# Reading the interface of a minibinder, replacement by replacement

One leucine stands out on the target: it projects from a helix into a cradle of side chains supplied by every helix of the starting binder. Other leucines lie beside it, and charged residues line the rim. What should a binder offer such a surface?

The target is a polyhydroxyalkanoic acid system family protein from Candidatus Thiosymbion oneisti, possibly a single domain of it: MANIRIQRTHKLGTEKARVQVEAFARSLKEELQIDYEWDGNRLIFKRTGASGSLEVGVDSLELDIELGLSLSLLAGTIEKDINKKLDAALK

The starting design is a minibinder of 93 residues: NREVREVARQFERSFREARERLAREGPTDLESALAIVDRAFERAREPVVRLFRRAERRGELSRRRVRRELRAYYEIQGLFQRRFRRLAVELAQ

Predicted structure:
């Protein structure tokens, strides 16, 4: 099983960061069919074969996604895609 | 798992080669551009099937589990394939 762990810093503050993180989450849902829901400042991701969360801090984002066996075969591609989307969201 | 990492590396290599070929040769028409993308994704599938079939033969995964894992893999790979097909269409125009 592969884990994708990504940390970012930002200067948006929690409120603006949540807006950008939701845009990121919508992109994941549209392109990778990963459902999401908020639990406070933590965004919970789930689909068959993948689950995880993104914690939104005042100046940080911490993403942790666990991949099942089949999606672990695409882990590098998925991680690159996630990094690209997250970078776009934090501009 | 070493086998999983090796198959994942082969997948990424196939994509890199397809992207480089599209950039180097430039697609002359839509059919050619789509063929480059589809061939890359088809080539990437074969090692995955062999990996799961081998695990089944070794008794590490049941036949039912192998079918489920392959279905999940095809779903996600298909989403990436559709995205790369859109890129190829844009480059052909």
């Amino acid at each position: 099983m592969a884990n994708i762990r990504i940390q970012r810093t930002h200067k948006l503050g929690t409120e603006k960061a949540r807006v950008q993180v939701e845009a990121f989450a919508r992109s994941l849902k549209e392109e990778l069919q990963i459902d999401y829901e908020w639990d406070g400042n933590r965004l919970i991701f789930k689909r068959t074969g993948a689950s995880g969360s993104l914690e939104v801090g005042v100046d940080s984002l911490e993403l942790d996604i666990e991949l099942g066996l089949s999606l672990s075969l695409l882990a590098g591609t998925i991680e690159k895609d996630i990094n690209k989307k997250l970078d776009a969201a934090l501009k | 798992n070493r086998e999983v990492r090796e198959v994942a590396r082969q997948f990424e290599r196939s994509f890199r080669e397809a992207r480089e070929r599209l950039a180097r040769e430039g697609p002359t028409d839509l059919e050619s551009a789509l063929a480059i993308v589809d061939r890359a994704f088809e080539r990437a599938r074969e090692p995955v099937v062999r990996l799961f079939r081998r695990a089944e033969r070794r008794g590490e995964l049941s036949r039912r589990r192998v079918r489920r894992e392959l279905r999940a893999y095809y779903e996600i790979q298909g989403l990436f394939q559709r995205r790369f097909r859109r890129l190829a269409v844009e480059l052909a125009q």

Every structure and binding outcome here is computed rather than measured. Each mutant is made from the running best, initially the starting design, and compared with it. Target residues are always marked as such, as with the cradled leucine, target Leu73; all others belong to the binder.

## Glu75His

Is the Glu75His mutant worth pursuing for binding?

Prediction: Not for binding; it is about unchanged.

On helix 3, Glu75 forms a salt bridge with target Arg47. Histidine instead hydrogen-bonds to target Arg47 and Gln33, apparently an even trade. Glu75 stays.

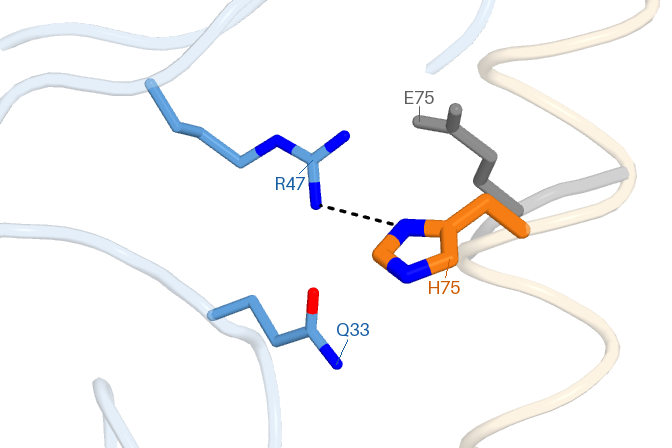
Glu75His beside target Gln33 and Arg47, with the old side chain gray, the new one orange and target residues blue. Each close-up shows one of several predicted models, with close polar atoms joined by dashes; a bond that most other predictions lack is treated as absent in the text.

## Tyr73Ser, Gln77Asn and Arg83Lys

Which direction does binding move with Tyr73Ser, Gln77Asn and Arg83Lys?

Prediction: Downward.

Along helix 3, Tyr73 covers target Ser70, Leu73 and Leu74, Gln77 grazes target Leu74, and Arg83 pairs with target Glu31 and Asp81. The mutant cannot be placed reliably, so the missing aromatic ring is only a suspect. The starting design stands.

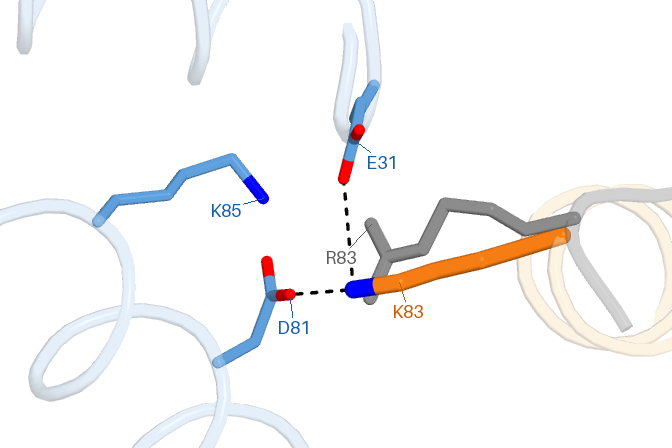
Arg83Lys with target Glu31, Asp81 and Lys85.

## Val7Ile, Leu61Val and Ile76Glu

In the model, do Val7Ile, Leu61Val and Ile76Glu tighten or loosen the complex?

Prediction: They loosen it greatly.

Val7 meets target Leu73, the loop residue Leu61 meets target Leu69, and Ile76 lies against target Arg47, Leu71 and Leu74. Burying a charge among leucines could be costly, but the new arrangement is uncertain and no replacement is tested alone. None is kept.

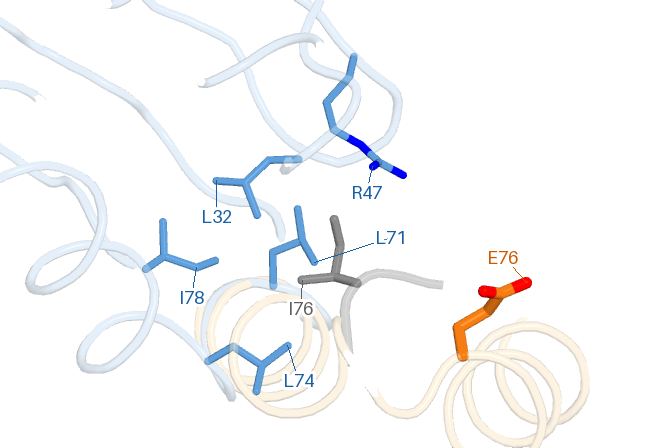
Ile76Glu, laid onto the earlier design's pose, with target Leu32, Arg47, Leu71, Leu74 and Ile78.

## Val4Tyr, Val48Ile and Glu75Trp

Do Val4Tyr, Val48Ile and Glu75Trp impair binding?

Prediction: Yes, binding is impaired.

The valines, on helices 1 and 2, help cradle target Leu73. Larger residues might crowd it, and tryptophan cannot form the salt bridge to target Arg47. With no dependable structure for the mutant, the cause stays open, and the set is dropped.

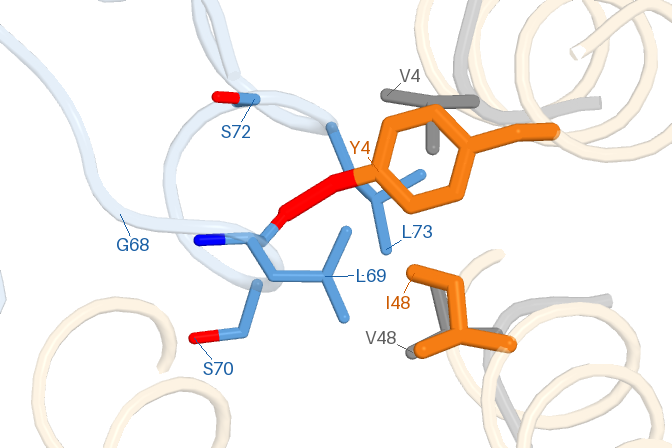
Val4Tyr and Val48Ile near target Leu69, Ser70, Ser72 and Leu73.

## Ile76Val

Is Ile76Val a gain-of-affinity replacement?

Prediction: Yes, affinity improves greatly.

Valine, one carbon smaller, keeps contact with target Leu71 and Leu74 but no longer reaches target Arg47. Phe52 and Tyr73 also lose touch with target Leu73, so the contacts alone do not explain the gain. Perhaps a compact nonpolar residue lets helix 3 settle more comfortably. This mutant becomes the running best.

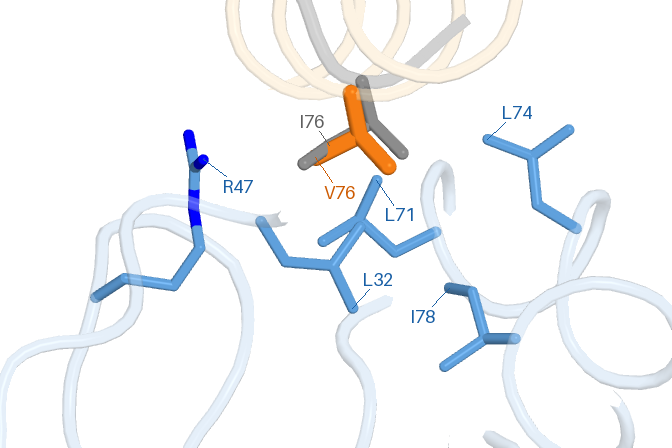
Ile76Val among target Leu32, Arg47, Leu71, Leu74 and Ile78.

## Glu12Lys, Leu61Phe and Phe80Leu

Is the mutant with Glu12Lys, Leu61Phe and Phe80Leu worth pursuing?

Prediction: No, it binds far worse.

On helix 1, Glu12 hydrogen-bonds to target Thr77, whereas lysine finds no lasting partner. Phe61 still meets target Leu69. Leu80 keeps target Leu32 and adds target Leu74, but gives up target Thr77, Ile78 and Asp81. Losses at either 12 or 80 could matter, and all three replacements are discarded.

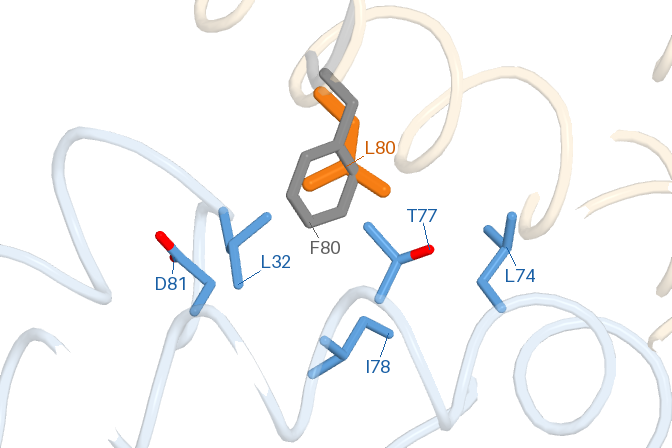
Phe80Leu with target Leu32, Leu74, Thr77, Ile78 and Asp81.

## Phe52Leu

Which direction does binding move with Phe52Leu?

Prediction: Sharply downward.

From helix 2, Phe52 spans target Leu69 and Ser70. Leucine reaches only the former, and the binder's Glu69 loses its own contact with target Leu69. Both side chains are hydrophobic, so the ring's breadth and shape probably matter. Phe52 stays.

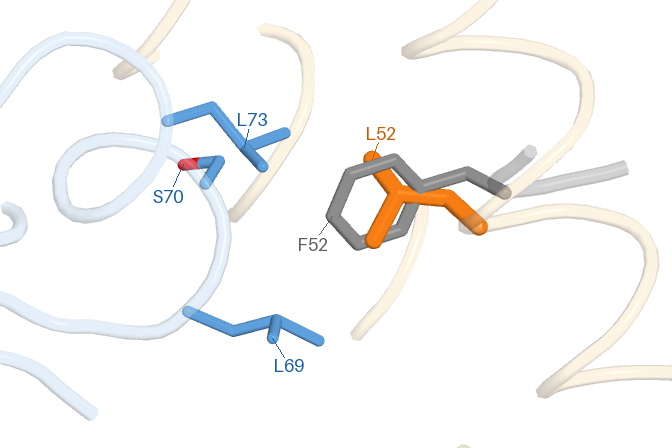
Phe52Leu beside target Leu69, Ser70 and Leu73.

## Glu12Leu and Phe80Trp

Do Glu12Leu and Phe80Trp tighten or loosen the modelled complex?

Prediction: They loosen it.

Leucine cannot make Glu12's hydrogen bonds to target Thr77. Trp80 gains one to the backbone of target Glu31 but leaves target Leu32 and Asp81, while Arg83 loses its salt bridge to that aspartate. The losses seem to outweigh the gains, and neither replacement is kept.

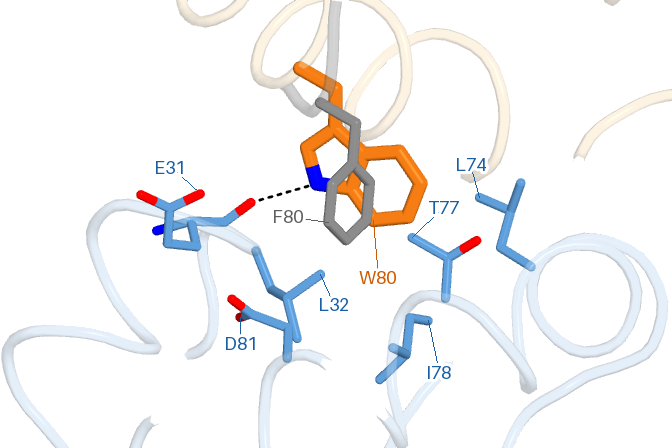
Phe80Trp with target Glu31, Leu32, Leu74, Thr77, Ile78 and Asp81.

## Leu61Phe, Glu75Trp and Leu79Phe

Do Leu61Phe, Glu75Trp and Leu79Phe impair binding?

Prediction: Yes, severely.

Leu61 rests on target Leu69, Glu75 pairs with target Arg47, and Leu79 lies over target Leu32 and Gln33. Three aromatic replacements may be too bulky together, though no trustworthy complex emerges to show it. The running best is unchanged.

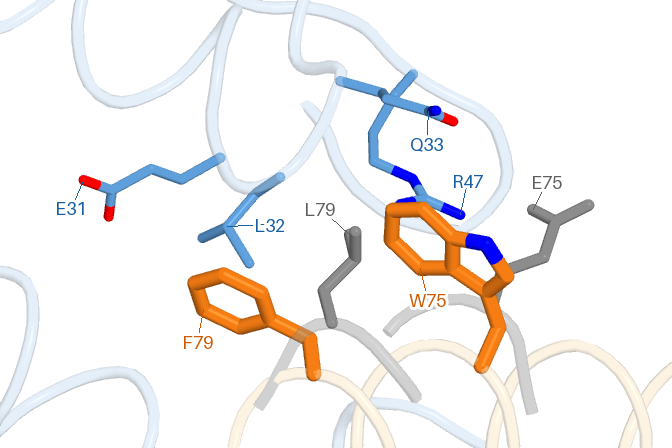
Leu79Phe and Glu75Trp near target Glu31, Leu32, Gln33 and Arg47.

## Ala55Met and Ala72Ile

Are Ala55Met and Ala72Ile a gain-of-affinity pair?

Prediction: Yes, affinity improves.

Ala55 on helix 2 makes no lasting contact, and Ala72 on helix 3 only skims the surface. Met55 now reaches target Leu69, while Ile72 fits against target Thr48, Ser70 and Leu71. Phe52 and Tyr73 regain target Leu73, although Glu69 loses a backbone hydrogen bond. Filling vacant space probably helps, with the share of each replacement unknown. Both join the running best.

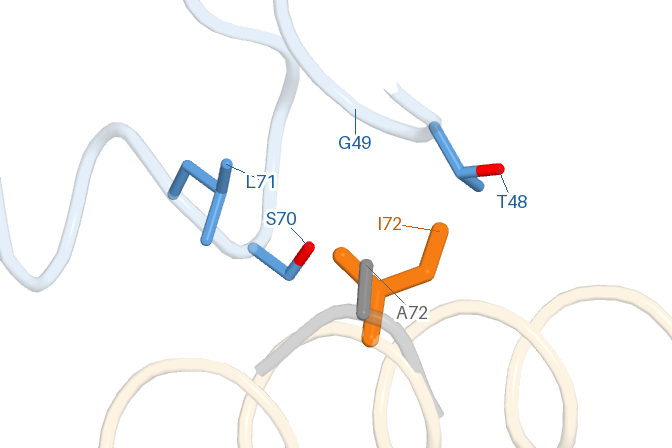
Ala72Ile with target Thr48, Gly49, Ser70 and Leu71.

## Ala8Gly and Tyr73Phe

Is the mutant with Ala8Gly and Tyr73Phe worth pursuing?

Prediction: No, it binds worse.

Phe73 keeps the tyrosine's partners. Gly8, however, hardly reaches target Leu73, and Leu51 loses it too. Glycine may thin the cradle or destabilize helix 1, but a role for the tyrosine hydroxyl cannot be excluded. Both are left behind.

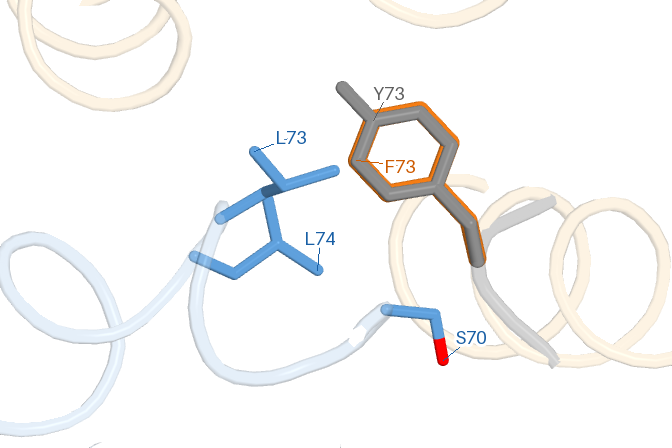
Tyr73Phe with target Ser70, Leu73 and Leu74.

## Leu61Arg, Glu75Leu and Gln77Tyr

Which way does binding move with Leu61Arg, Glu75Leu and Gln77Tyr?

Prediction: Steeply downward.

In the existing arrangement, these would put a charge by target Leu69, remove the salt bridge to target Arg47 and add bulk near target Leu74. Any could hurt, but the mutant's placement is too uncertain to tell. None carries forward.

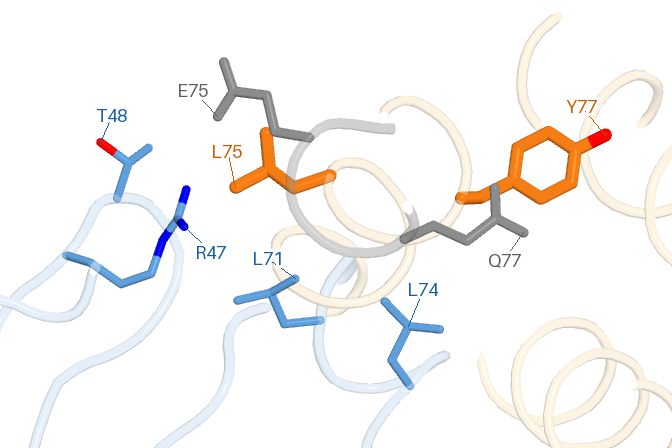
Glu75Leu and Gln77Tyr, laid onto the earlier design's pose, with target Arg47, Thr48, Leu71 and Leu74.

## Phe52Leu, Glu69Pro and Val76Ile

In the model, do Phe52Leu, Glu69Pro and Val76Ile tighten or loosen the complex?

Prediction: They loosen it greatly.

No reliable arrangement emerges, but Leu52 and Ile76 have each already fared poorly in single comparisons. Proline would also remove the glutamate's hydrogen bonds to target Ser70 and could distort helix 3. The running best stands.

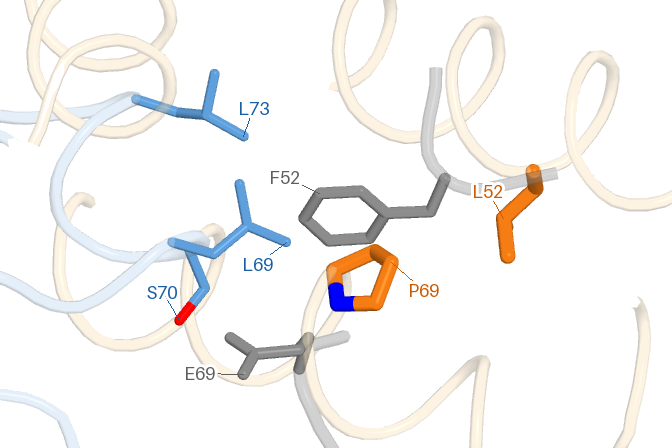
Phe52Leu and Glu69Pro, laid onto the earlier design's pose, with target Leu69, Ser70 and Leu73.

## Ile72Ala, Tyr73Phe and Arg83Tyr

Do Ile72Ala, Tyr73Phe and Arg83Tyr impair binding?

Prediction: Yes, by a wide margin.

Ala72 surrenders target Thr48 and Leu71, Phe73 retains only target Leu73, and Tyr83 forfeits the salt bridges to target Glu31 and Asp81. Val4 and Val48 also slip off target Leu73. Contact thins along helix 3, a plausible cause that implicates no single replacement. The set is dropped.

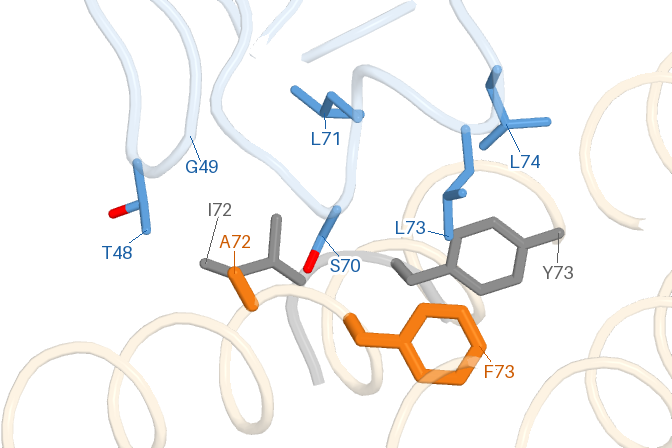
Tyr73Phe and Ile72Ala with target Thr48, Ser70, Leu71, Leu73 and Leu74.

## Arg16Gln

Is Arg16Gln a gain-of-affinity replacement?

Prediction: No, affinity is essentially unchanged.

Neither side chain at this helix 1 position engages the target consistently, which fits the outcome. Glu12 picks up some packing against target Thr77, to no evident benefit. Arg16 stays.

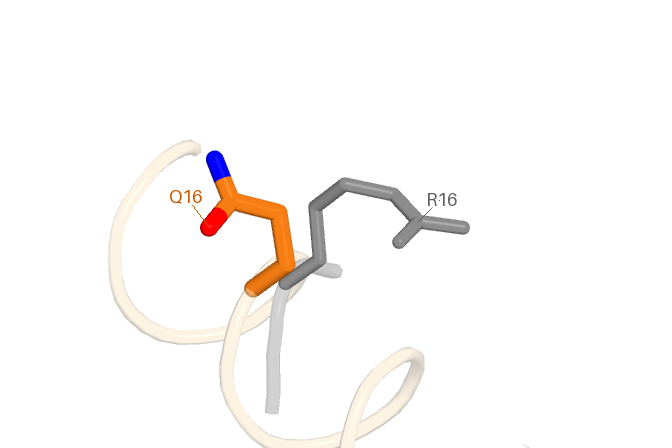
Arg16Gln, with no target residue close enough to be drawn.

## Ala8Trp, Met55Phe and Phe80Thr

Is the mutant with Ala8Trp, Met55Phe and Phe80Thr worth pursuing?

Prediction: No, it binds far worse.

Trp8 spreads over target Leu73, Ala75 and Gly76, and Phe55 keeps target Leu69. Yet Thr80 only brushes target Leu32 and Thr77, Leu51 leaves target Leu73, and packing around target Ser70 diminishes. The mutant may be overfilled in one place and hollow in another. It is set aside.

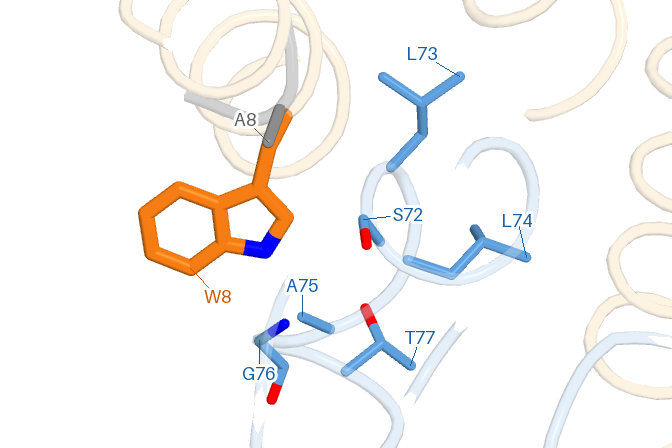
Ala8Trp beside the target stretch from Ser72 to Thr77.

## Phe11Ile, Ser62Thr and Arg65Gln

Which direction does binding move with Phe11Ile, Ser62Thr and Arg65Gln?

Prediction: Upward.

On helix 1, Phe11 presses against target Leu74 and Thr77, whereas isoleucine makes only glancing contact. Phe15 now reaches target Leu74, and Glu69 recovers its backbone hydrogen bond to target Ser70, despite less packing there. Positions 62, in the loop, and 65, on helix 3, have no regular target partner before or after. The contacts offer no clear explanation, but all three enter the running best.

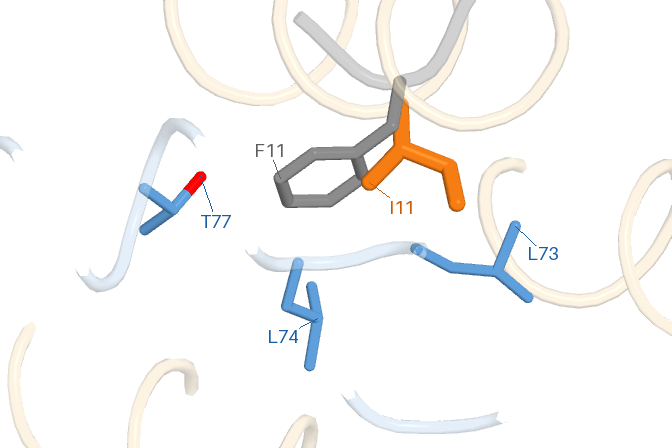
Phe11Ile with target Leu73, Leu74 and Thr77.

## Phe80Leu, Arg83Leu and Leu87Asp

Do Phe80Leu, Arg83Leu and Leu87Asp tighten or loosen the modelled complex?

Prediction: They tighten it.

Leu80 keeps target Leu32 and Thr77 and exchanges target Ile78 for target Leu74. Leu83 still touches target Glu31, shedding both the arginine's salt bridges and its closeness to the like-charged target Lys85. Asp87 pairs with target Lys84, where leucine had no partner. Meanwhile Arg86 takes over the bridge to target Glu31, and Phe84 meets target Thr77.

Better charge matching may explain the gain. Phe80Leu also appears in an earlier mutant predicted to bind far worse, a reminder that a group's outcome is no verdict on each member. This mutant becomes the running best.

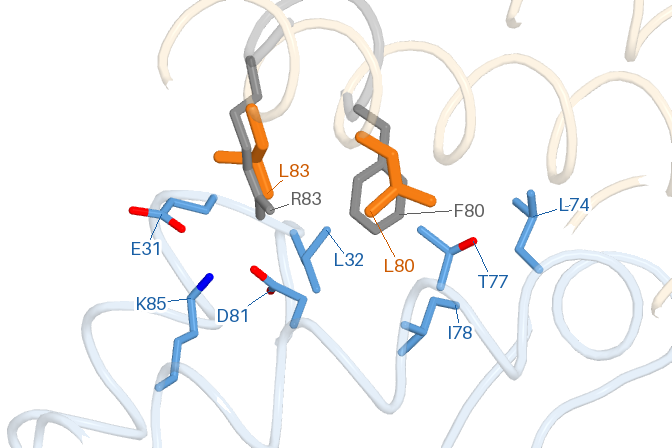
Phe80Leu and Arg83Leu with target Glu31, Leu32, Leu74, Thr77, Asp81 and Lys85.

## Val4Trp, Ile72Asn and Phe84Asn

Do Val4Trp, Ile72Asn and Phe84Asn impair binding?

Prediction: Yes, heavily.

Trp4 keeps target Leu69 and adds target Ser72 and Leu73, but Met55 loses target Leu69. Asn72 holds only target Thr48, and Asn84 lets go of target Thr77. Lost hydrophobic packing is a likely contributor, and none of these is kept.

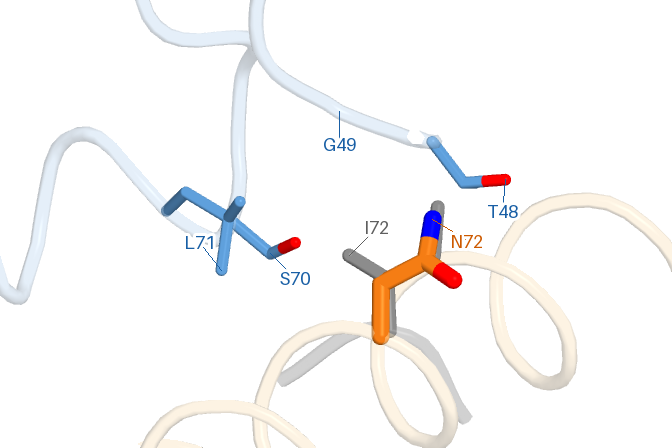
Ile72Asn with target Thr48, Gly49, Ser70 and Leu71.

## What this target wants from a binder

The overall best carries Phe11Ile, Ala55Met, Ser62Thr, Arg65Gln, Ala72Ile, Ile76Val, Phe80Leu, Arg83Leu and Leu87Asp. It is predicted to bind far better than the start, with a confidently modelled interface.

Its sequence is: NREVREVARQIERSFREARERLAREGPTDLESALAIVDRAFERAREPVVRLFRRMERRGELTRRQVRRELRIYYEVQGLLQRLFRRDAVELAQ

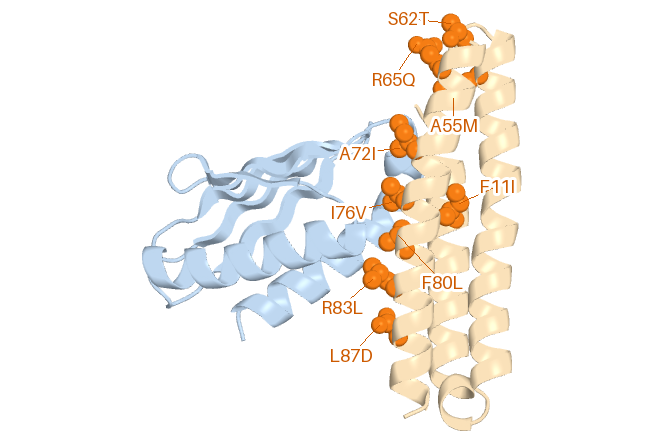
The whole final complex, with the target pale blue, the binder pale orange and side chains that differ from the start as orange spheres.

The predictions favor a closely fitted hydrophobic center. Val7, Ala8, Val48, Leu51, Phe52 and Tyr73 enclose target Leu73, while Val4, Phe52, Met55 and Leu61 cover target Leu69. The firmest lessons come from single replacements: phenylalanine over leucine at 52, and valine over isoleucine at 76. Grouped replacements suggest substantial nonpolar side chains at 55, 72 and 80, with Phe15 and Phe84 against target Thr77.

Around that center, the favored design offers polar partners: Glu69 for target Ser70, Glu12 for target Lys80, Arg86 for target Glu31 and Asp87 for target Lys84. At 75, either glutamate or histidine serves target Arg47.

The predictions disfavor mutants that bring charge to 61 or 76, small or polar residues to 72 or 80, glycine or proline to the contacting helices, or large aromatics to 4, 8 or 75. These warnings all come from combined replacements, so each is provisional. Overall, the predictions favor matching each side chain's size to the space available, which means growing at some positions and shrinking at others.